The target was a Sel1 repeat family protein from Pseudomonas, possibly a single domain of it: MRVAEWLLDSPRLSDSHNAKHLAGRLLKQPAREGVVAAQSRLGQLMCRECGNARDRRIGQDLLRSAARAGDRRAQQELGLIDD

The starting binder was an antibody Fv: VH: QVQLVQSGAEVKKPGSSVKVSCKASGGFYDDDLISWVRQAPGQGLEWMGWILPHYNIINYAQKFQGRVIITADESSNTAYMELNSLKSEDTAVYYCAKIEFYYDYSRGGGPVPFFGIWGQGTMVTVSS VL: DIVLTQTPLSLPVSLGDQASISCRSSQSLVNSYGNNFLHWYLQKPGQSPKLLIYKASSRASGVPDRFSGSGSGTDFTLKISRVEAEDLGVYFCSQTYNPFALTFGAGTKLELK

This is the structural model for those sequences.
Amino acid sequence: MRVAEWLLDSPRLSDSHNAKHLAGRLLKQPAREGVVAAQSRLGQLMCRECGNARDRRIGQDLLRSAARAGDRRAQQELGLIDD
Amino acid sequence: QVQLVQSGAEVKKPGSSVKVSCKASGGFYDDDLISWVRQAPGQGLEWMGWILPHYNIINYAQKFQGRVIITADESSNTAYMELNSLKSEDTAVYYCAKIEFYYDYSRGGGPVPFFGIWGQGTMVTVSS
Amino acid sequence: DIVLTQTPLSLPVSLGDQASISCRSSQSLVNSYGNNFLHWYLQKPGQSPKLLIYKASSRASGVPDRFSGSGSGTDFTLKISRVEAEDLGVYFCSQTYNPFALTFGAGTKLELK
Repeated sequence: MRVAEWLLDSPRLSDSHNAKHLAGRLLKQPAREGVVAAQSRLGQLMCRECGNARDRRIGQDLLRSAARAGDRRAQQELGLIDD
Repeated sequence: QVQLVQSGAEVKKPGSSVKVSCKASGGFYDDDLISWVRQAPGQGLEWMGWILPHYNIINYAQKFQGRVIITADESSNTAYMELNSLKSEDTAVYYCAKIEFYYDYSRGGGPVPFFGIWGQGTMVTVSS
Repeated sequence: DIVLTQTPLSLPVSLGDQASISCRSSQSLVNSYGNNFLHWYLQKPGQSPKLLIYKASSRASGVPDRFSGSGSGTDFTLKISRVEAEDLGVYFCSQTYNPFALTFGAGTKLELK
């Protein structure tokens, strides 16, 4: 989690393909284990960076799971953003 | 408390390779991040790269890309740095260090990493 | 890469003096949450570097309060209010803002006049 957050939360690196790819690799196991923050971050990555509908669907399912657990990031992503 | 213990000093000829080891006395936890940093005599510090041993995820500094190989063996709790095609300017003390993270929970910011625990250093001398 | 420029490179002092060391970054090191990814280390002769200050101004455990860090963004300062003999050595600033290119300042040697 902490290394993935370091890779993603730097404003300069938030658009880096390499940073997002490495963060995605690091988030898979925590998300599988039910870590809500990992499900939220991985779900967001998959929905925003998806190359196909399968990845988008998996990302949405991760976001829904995190949102039901009370994660505010996932709730915002799902509908969700007040502009 | 984790300690990082490095292999002993080495004398190498130009064109050869060196492999320095770094053993973590408490082992590697899932998100432990081991970095390699060198210091030529009388000079400053240069970051060489880092590894996440548990995930085998590695990142190299651009200057060393193609000459450095960083690995880890979780079963022996040891990280390794191998530097190839040695030149006299590669004469330096080579350190391993564990990256530690601070999280400011009250501000909600992400983690802030820094070099926390350092190995004792390994002198590598490259001479004819 | 993010360049860290330390001044001075050599700082001769008498024991009991105040000392001030500057680190200037070529890019901002503060994130949107206000956290500075700038850290200070002391390397005594023959030893590994040791953390003094992390996040620009937070003292590491066991570091005396005569050490203080300040600054944000691009300009940072380490101050020693009253130099003691065990404070002699080389001081480095370090940034961890870029996970793919960690860099250090060139160092400031604190030495007796």

The site comprised the target's N-terminal helices and the loop between them. V3, W6, L7, L22 and L26 offered a hydrophobic surface, accompanied by charged residues such as R2 and R12. Binder residues carry the prefix H: (heavy) or L: (light) and are numbered sequentially along each chain; target residues have no prefix. All structures and binding effects described here were computed, not measured.

Each round altered the best design so far, termed the reference.

## Round 1

L:F37Y added a hydroxyl to a CDR-L1 ring that only grazed W6. With it in place, the binder was predicted to bind about as well, and the reference stood. The tyrosine remained just as marginal to W6, which may explain the indifference, although L:F100 lost contact with N18.

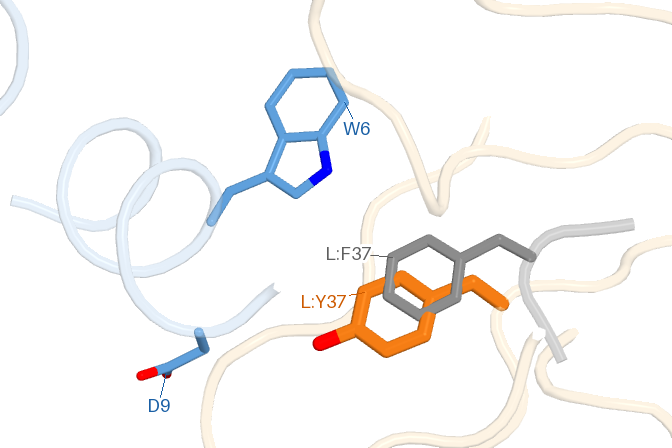
L:F37Y beside W6 and D9, with the old side chain gray, the new one orange and target residues blue. Dashes in these pictures mark polar contacts in a single prediction; the discussion ignores those that don't recur across predictions.

## Round 2

H:N56I/H:I57L changed an asparagine that brushed R25 and an isoleucine that lay against R25 and L26. The predicted outcome for engagement was essentially no change, and neither was kept. H:I56 made no stable contact, while H:L57 held L26 and traded R25 for L22, perhaps an even exchange.

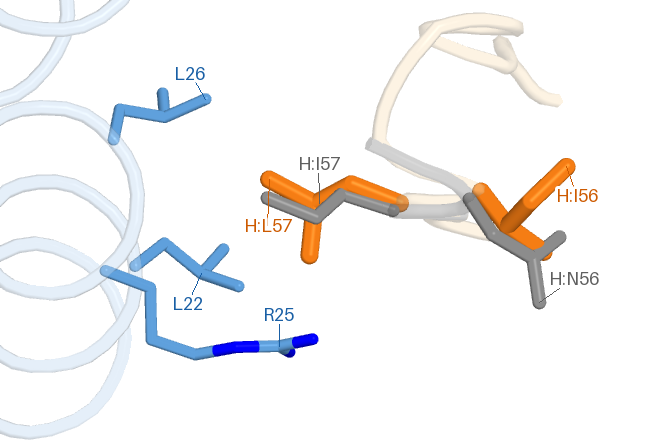
H:N56I/H:I57L with target residues L22, R25 and L26.

## Round 3

H:P111I/L:S32V replaced a proline resting on R2 and E5 and a serine with no lasting contact. The modelled grip neither tightened nor loosened appreciably, leaving the reference in place. H:I111 retained only E5, L:V32 skimmed P11, and H:F101 lost W6. The contacts did not explain why these losses were tolerated.

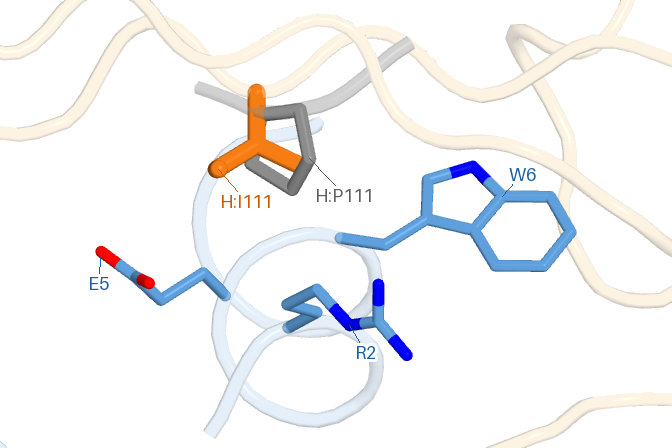
H:P111I with target residues R2, E5 and W6.

## Round 4

H:L33M/L:Y97R changed a leucine packed against V3 and W6 and a CDR-L3 tyrosine lying on P11 and R12. With both in place, the binder was predicted to bind better, and it became the reference.

H:M33 kept the leucine's partners. L:R97 still touched P11 but now also packed against D9, forming a salt bridge to its side chain and a hydrogen bond to its backbone. L:N31 gained a hydrogen bond to D9, and L:F100 reached D15. Pairing a long cationic side chain with the acidic D9 was the likeliest benefit, though neither change was tested alone.

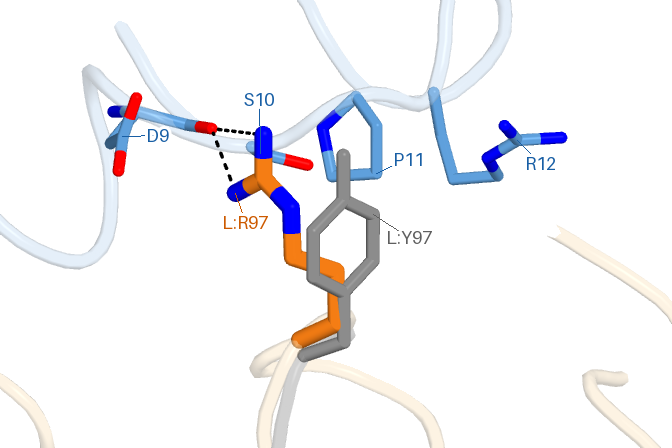
L:Y97R with target residues D9, S10, P11 and R12.

## Round 5

H:F101S/L:N31R replaced the CDR-H3 ring covering R2, V3 and W6 and the asparagine bonded to D9. The computed outcome for engagement was a loss, and the pair was discarded. No reliable pose emerged. Serine may have left a hydrophobic gap, or arginine may have crowded L:R97 near D9.

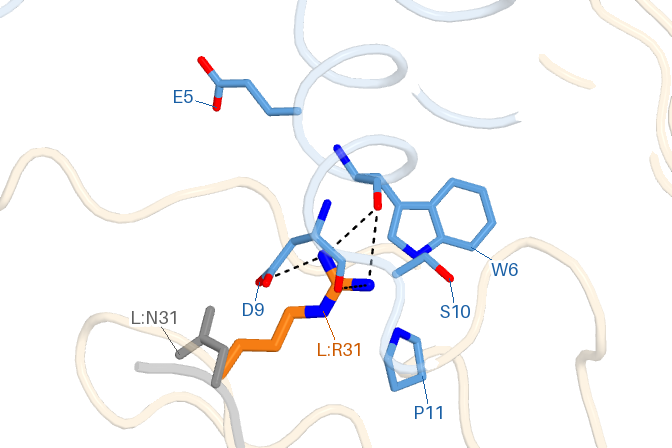
L:N31R with target residues E5, W6, D9, S10 and P11.

## Round 6

H:Y55I/L:R97Y removed a ring resting on L26 and reverted the arginine that engaged D9 and P11. The variant's predicted grip loosened greatly, so the reference was retained. The complex could not be placed with confidence. Tyrosine cannot form the D9 salt bridge, and isoleucine may have covered L26 poorly.

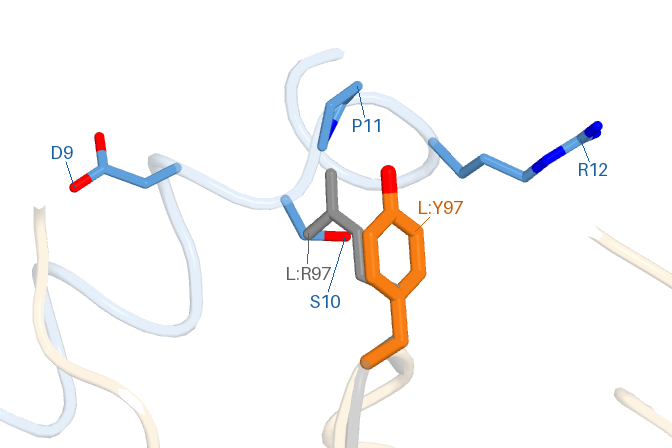
L:R97Y with target residues D9 to R12.

## Round 7

H:W50I shrank a CDR-H2 side chain in slight contact with W6. The resulting binder was expected to bind much the same and was not adopted. H:I50 had no persistent contact, while H:D31 gained packing on R2 and hydrogen bonds to the R2 and V3 backbone. Either the tryptophan contributed little or these gains compensated.

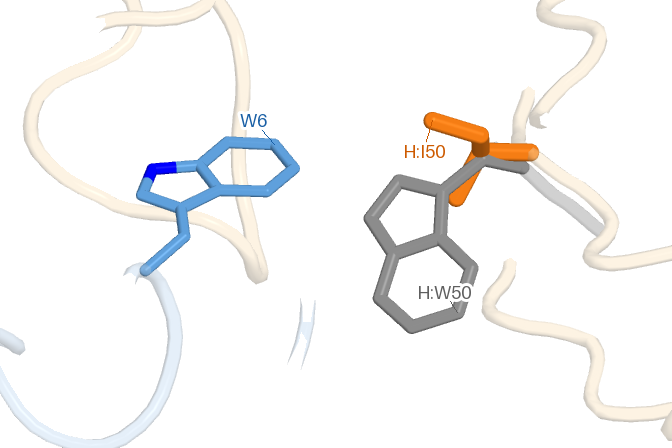
H:W50I beside target residue W6.

## Round 8

H:Y55P/H:P113L changed the tyrosine on L26 and a proline set against W6. The predicted result was a large loss of engagement, and both were dropped. Without a trustworthy pose, the cause stayed uncertain: proline may have distorted CDR-H2, or leucine may have fitted badly beside W6.

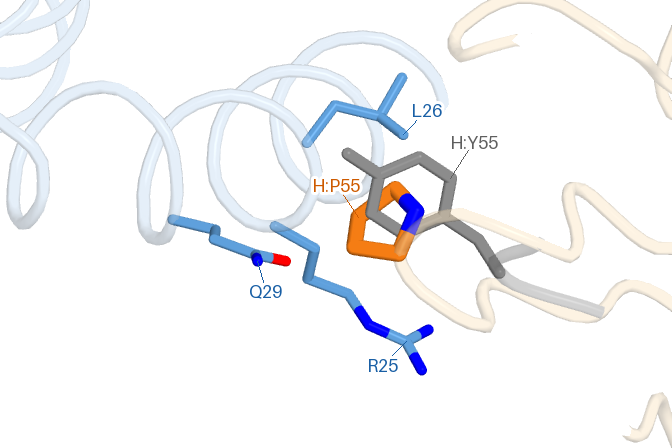
H:Y55P with target residues R25, L26 and Q29.

## Round 9

H:D31S/L:Q27D altered an aspartate salt-bridged to R2 and a glutamine hydrogen-bonded to R12. The modelled grip stayed about level, and the reference was unchanged. H:S31 now hydrogen-bonded to R2, while L:D27 formed a salt bridge with R12. Moving the charge pair from one target arginine to the other plausibly balanced out.

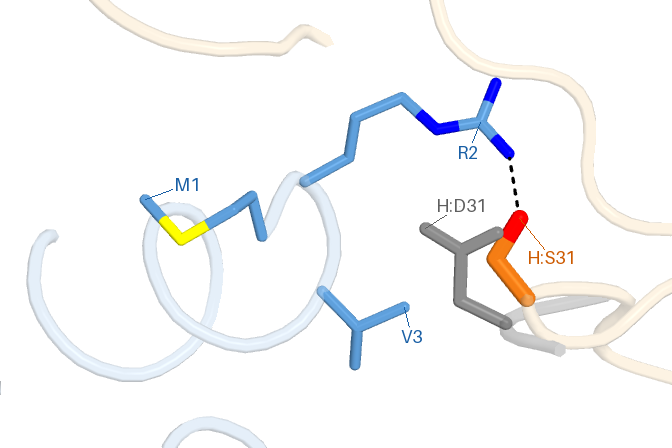
H:D31S with target residues M1, R2 and V3.

## Round 10

L:R97W/L:L102T replaced the arginine on D9 and P11 and a leucine against W6. With these in place, the binder was predicted to bind worse and was set aside. L:W97 kept only P11, and L:T102 no longer held W6. The contacts of L:N31 with D9, L:P99 with S10 and L:F100 with D15 also vanished. These losses probably outweighed a new hydrogen bond from H:D31 to the R2 backbone.

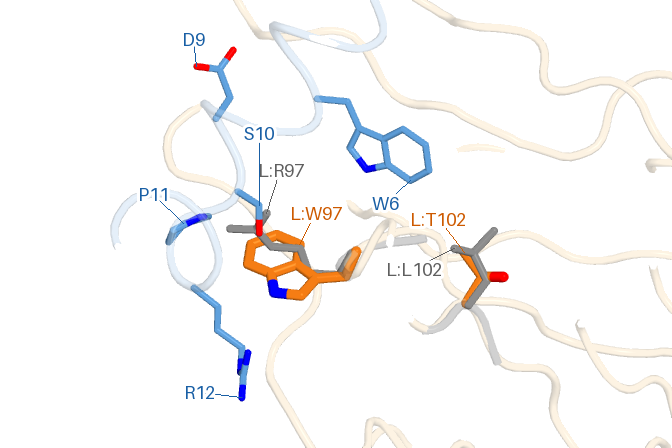
L:R97W/L:L102T with target residues W6 and D9 to R12.

## Round 11

H:I57L/H:P111I revisited the isoleucine on R25 and L26 and the proline on R2 and E5. The computed outcome for engagement was a loss, and the reference stood. H:L57 touched only L26, whereas H:I111 kept the proline's partners. Each change had been tolerated in another pairing, but here the leucine gave up R25 without gaining L22, which may account for the difference.

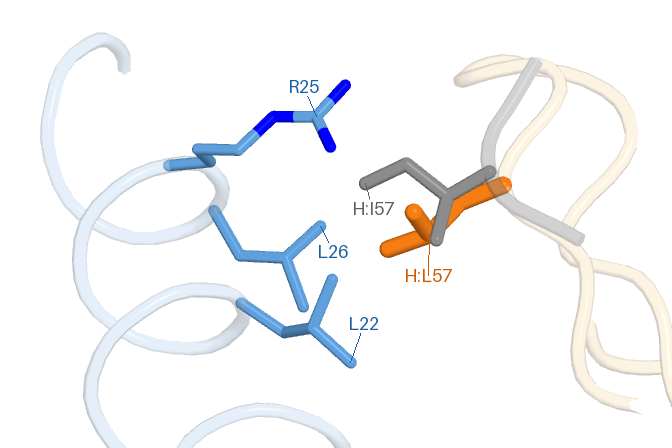
H:I57L with target residues L22, R25 and L26.

## Round 12

H:I57V/L:R97Y shortened the side chain on R25 and L26 and again removed the arginine paired with D9. The predicted grip loosened, and neither change was kept. H:V57 touched only L22. L:Y97 lay on P11 and R12 and made a backbone hydrogen bond with S10, but did not engage D9. L:N31 also lost D9, and L:F100 lost D15. This echoed the tryptophan variant and suggested a need for arginine, although the valine may have contributed.

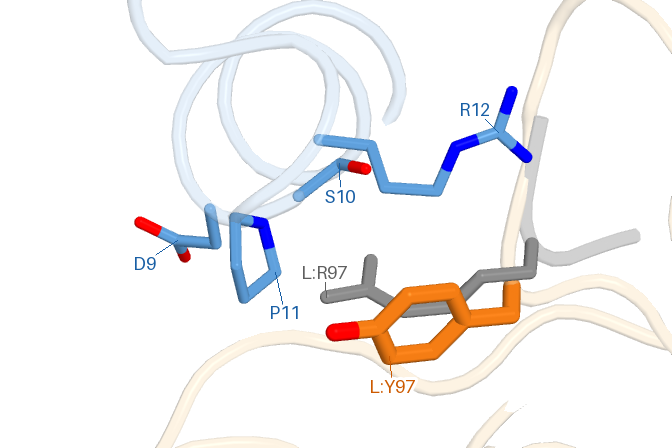
L:R97Y beside target residues D9, S10, P11 and R12.

## Round 13

L:N98H changed a CDR-L3 asparagine that lightly touched R12 and D15. With histidine in place, the binder was predicted to bind better and became the reference. L:H98 packed against P11 and R12, its ring presumably offering the target loop a broader surface. Salt bridges also appeared between L:D1 and R12 and between H:D32 and R2, and H:D31 packed against R2, so some of the benefit may have been indirect.

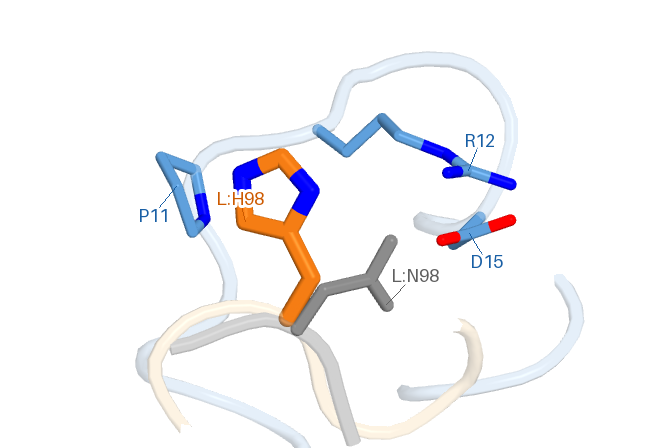
L:N98H with target residues P11, R12 and D15.

## Round 14

H:S106Y enlarged a CDR-H3 residue that had no stable target contact. Predicted engagement showed no clear change, and the serine was retained. The tyrosine also found no partner, probably being too distant. R2 lost its packing with H:D31 and H:Y103 and its salt bridge with H:D32, without evident cost.

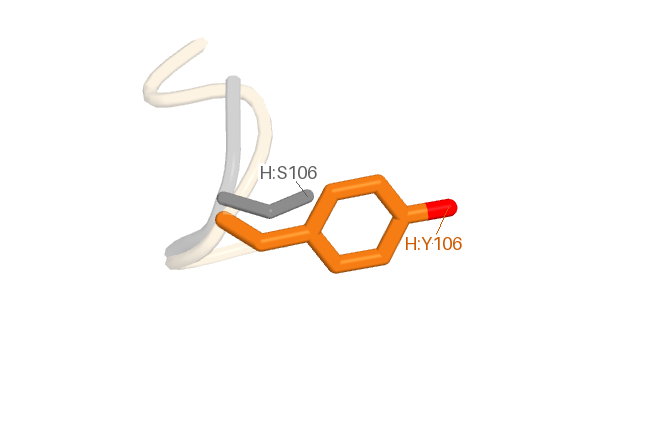
H:S106Y, with no target residue near enough to be drawn.

## Round 15

H:L52S/H:F101L replaced a leucine bridging V3 and L26 and the ring on R2, V3 and W6. The variant's modelled grip loosened sharply, and it was rejected. No dependable pose was obtained, but both changes removed nonpolar bulk around V3, a plausible cause.

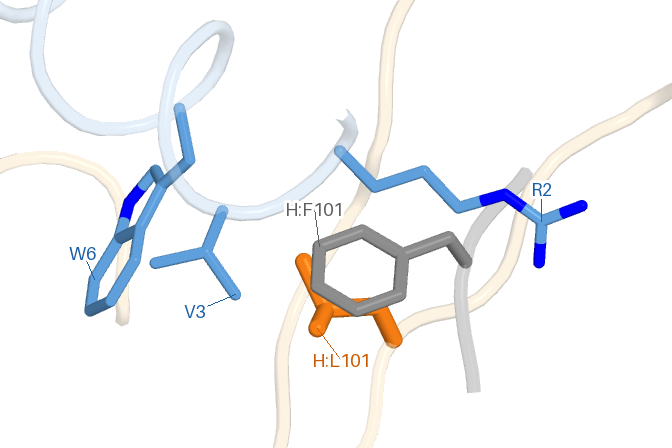
H:F101L with target residues R2, V3 and W6.

## Round 16

H:D32T/L:T96N changed an aspartate paired with R2 and a threonine whose backbone hydrogen-bonded to W6. The binder was expected to bind about equally well, so the reference remained. L:N96 preserved the bond, as suits a main-chain interaction. H:T32 made no lasting contact, and H:D31 lost its packing and salt bridge with R2, suggesting that charge pairing there was dispensable.

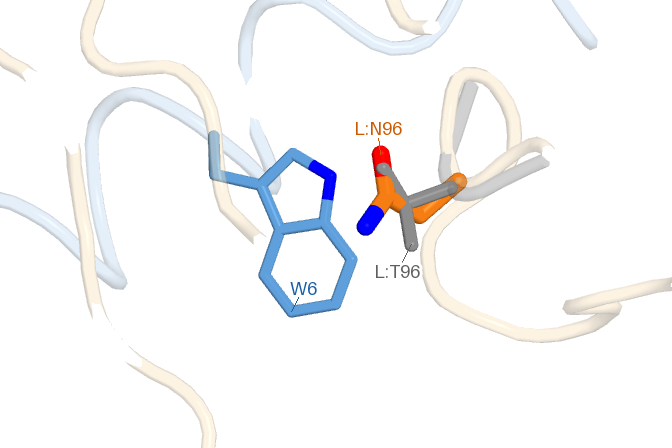
L:T96N beside target residue W6.

## Round 17

H:F101L/L:P99I altered the ring on R2, V3 and W6 and a proline nestled against W6, L7 and S10. The predicted outcome for engagement was a large loss, and both were discarded. The pose was too uncertain to interpret. Disturbing W6 from both chains may have been responsible, as may the loss of proline's rigidity in CDR-L3.

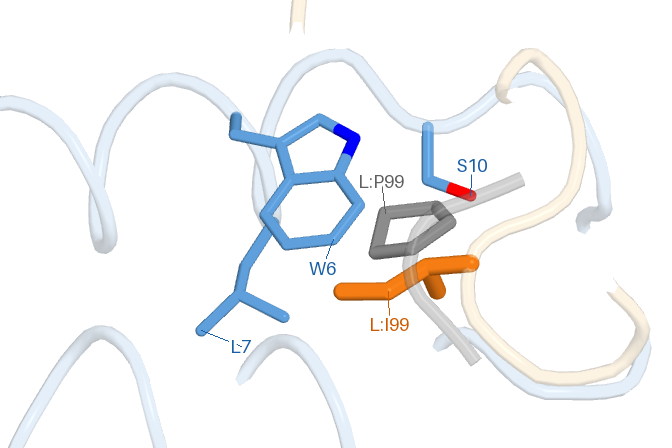
L:P99I with target residues W6, L7 and S10.

## Round 18

H:Y103W/L:L29V changed a tyrosine resting on R2 and a leucine without steady target contact. The predicted grip tightened, and the variant became the reference. H:W103 spread across M1, R2 and E5, and H:P111 gained W6, while L:V29 stayed off the target. The larger ring was the likelier cause, though an indirect effect of the valine could not be excluded.

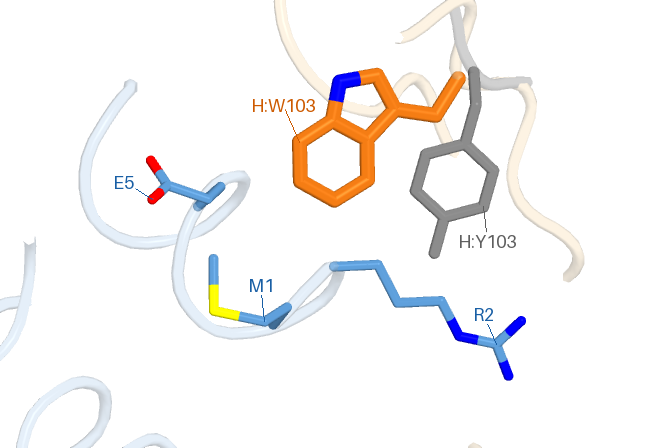
H:Y103W with target residues M1, R2 and E5.

## The final design and the target's preferences

The best design combined H:L33M/H:Y103W/L:L29V/L:Y97R/L:N98H. It was predicted to bind far better than the start, and its interface was modelled with moderate confidence.

Its sequence was: VH: QVQLVQSGAEVKKPGSSVKVSCKASGGFYDDDMISWVRQAPGQGLEWMGWILPHYNIINYAQKFQGRVIITADESSNTAYMELNSLKSEDTAVYYCAKIEFYWDYSRGGGPVPFFGIWGQGTMVTVSS VL: DIVLTQTPLSLPVSLGDQASISCRSSQSVVNSYGNNFLHWYLQKPGQSPKLLIYKASSRASGVPDRFSGSGSGTDFTLKISRVEAEDLGVYFCSQTRHPFALTFGAGTKLELK

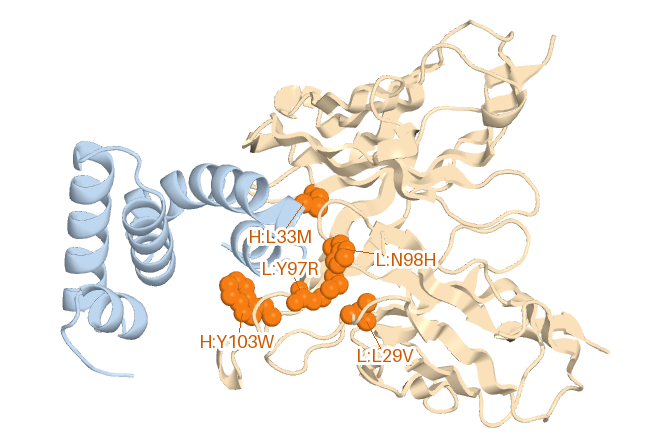
The final complex, with the target pale blue, the binder pale orange and side chains that differ from the start as orange spheres.

The predictions favored a nonpolar core around V3, W6 and L7, formed by aromatic H:F101 and L:F100, hydrophobic H:M33, H:L52 and L:L102, and the prolines H:P113 and L:P99. Beside it, the ring of H:Y55 and the branched H:I57 covered L26. The predicted gains came with wider contact around that core: arginine at L:97 for D9, histidine at L:98 for P11 and R12, and tryptophan at H:103 for M1, R2 and E5. Of these, only the histidine was tested alone.

The predictions disfavored stripping bulk from the core or giving up the D9 salt bridge. Every variant that replaced H:F101, H:Y55 or L:R97 fared worse, although each carried a second change. By contrast, the acidic partners of R2 appeared replaceable, and the changes tried at the marginal positions L:37, H:50 and H:106 brought no predicted advantage.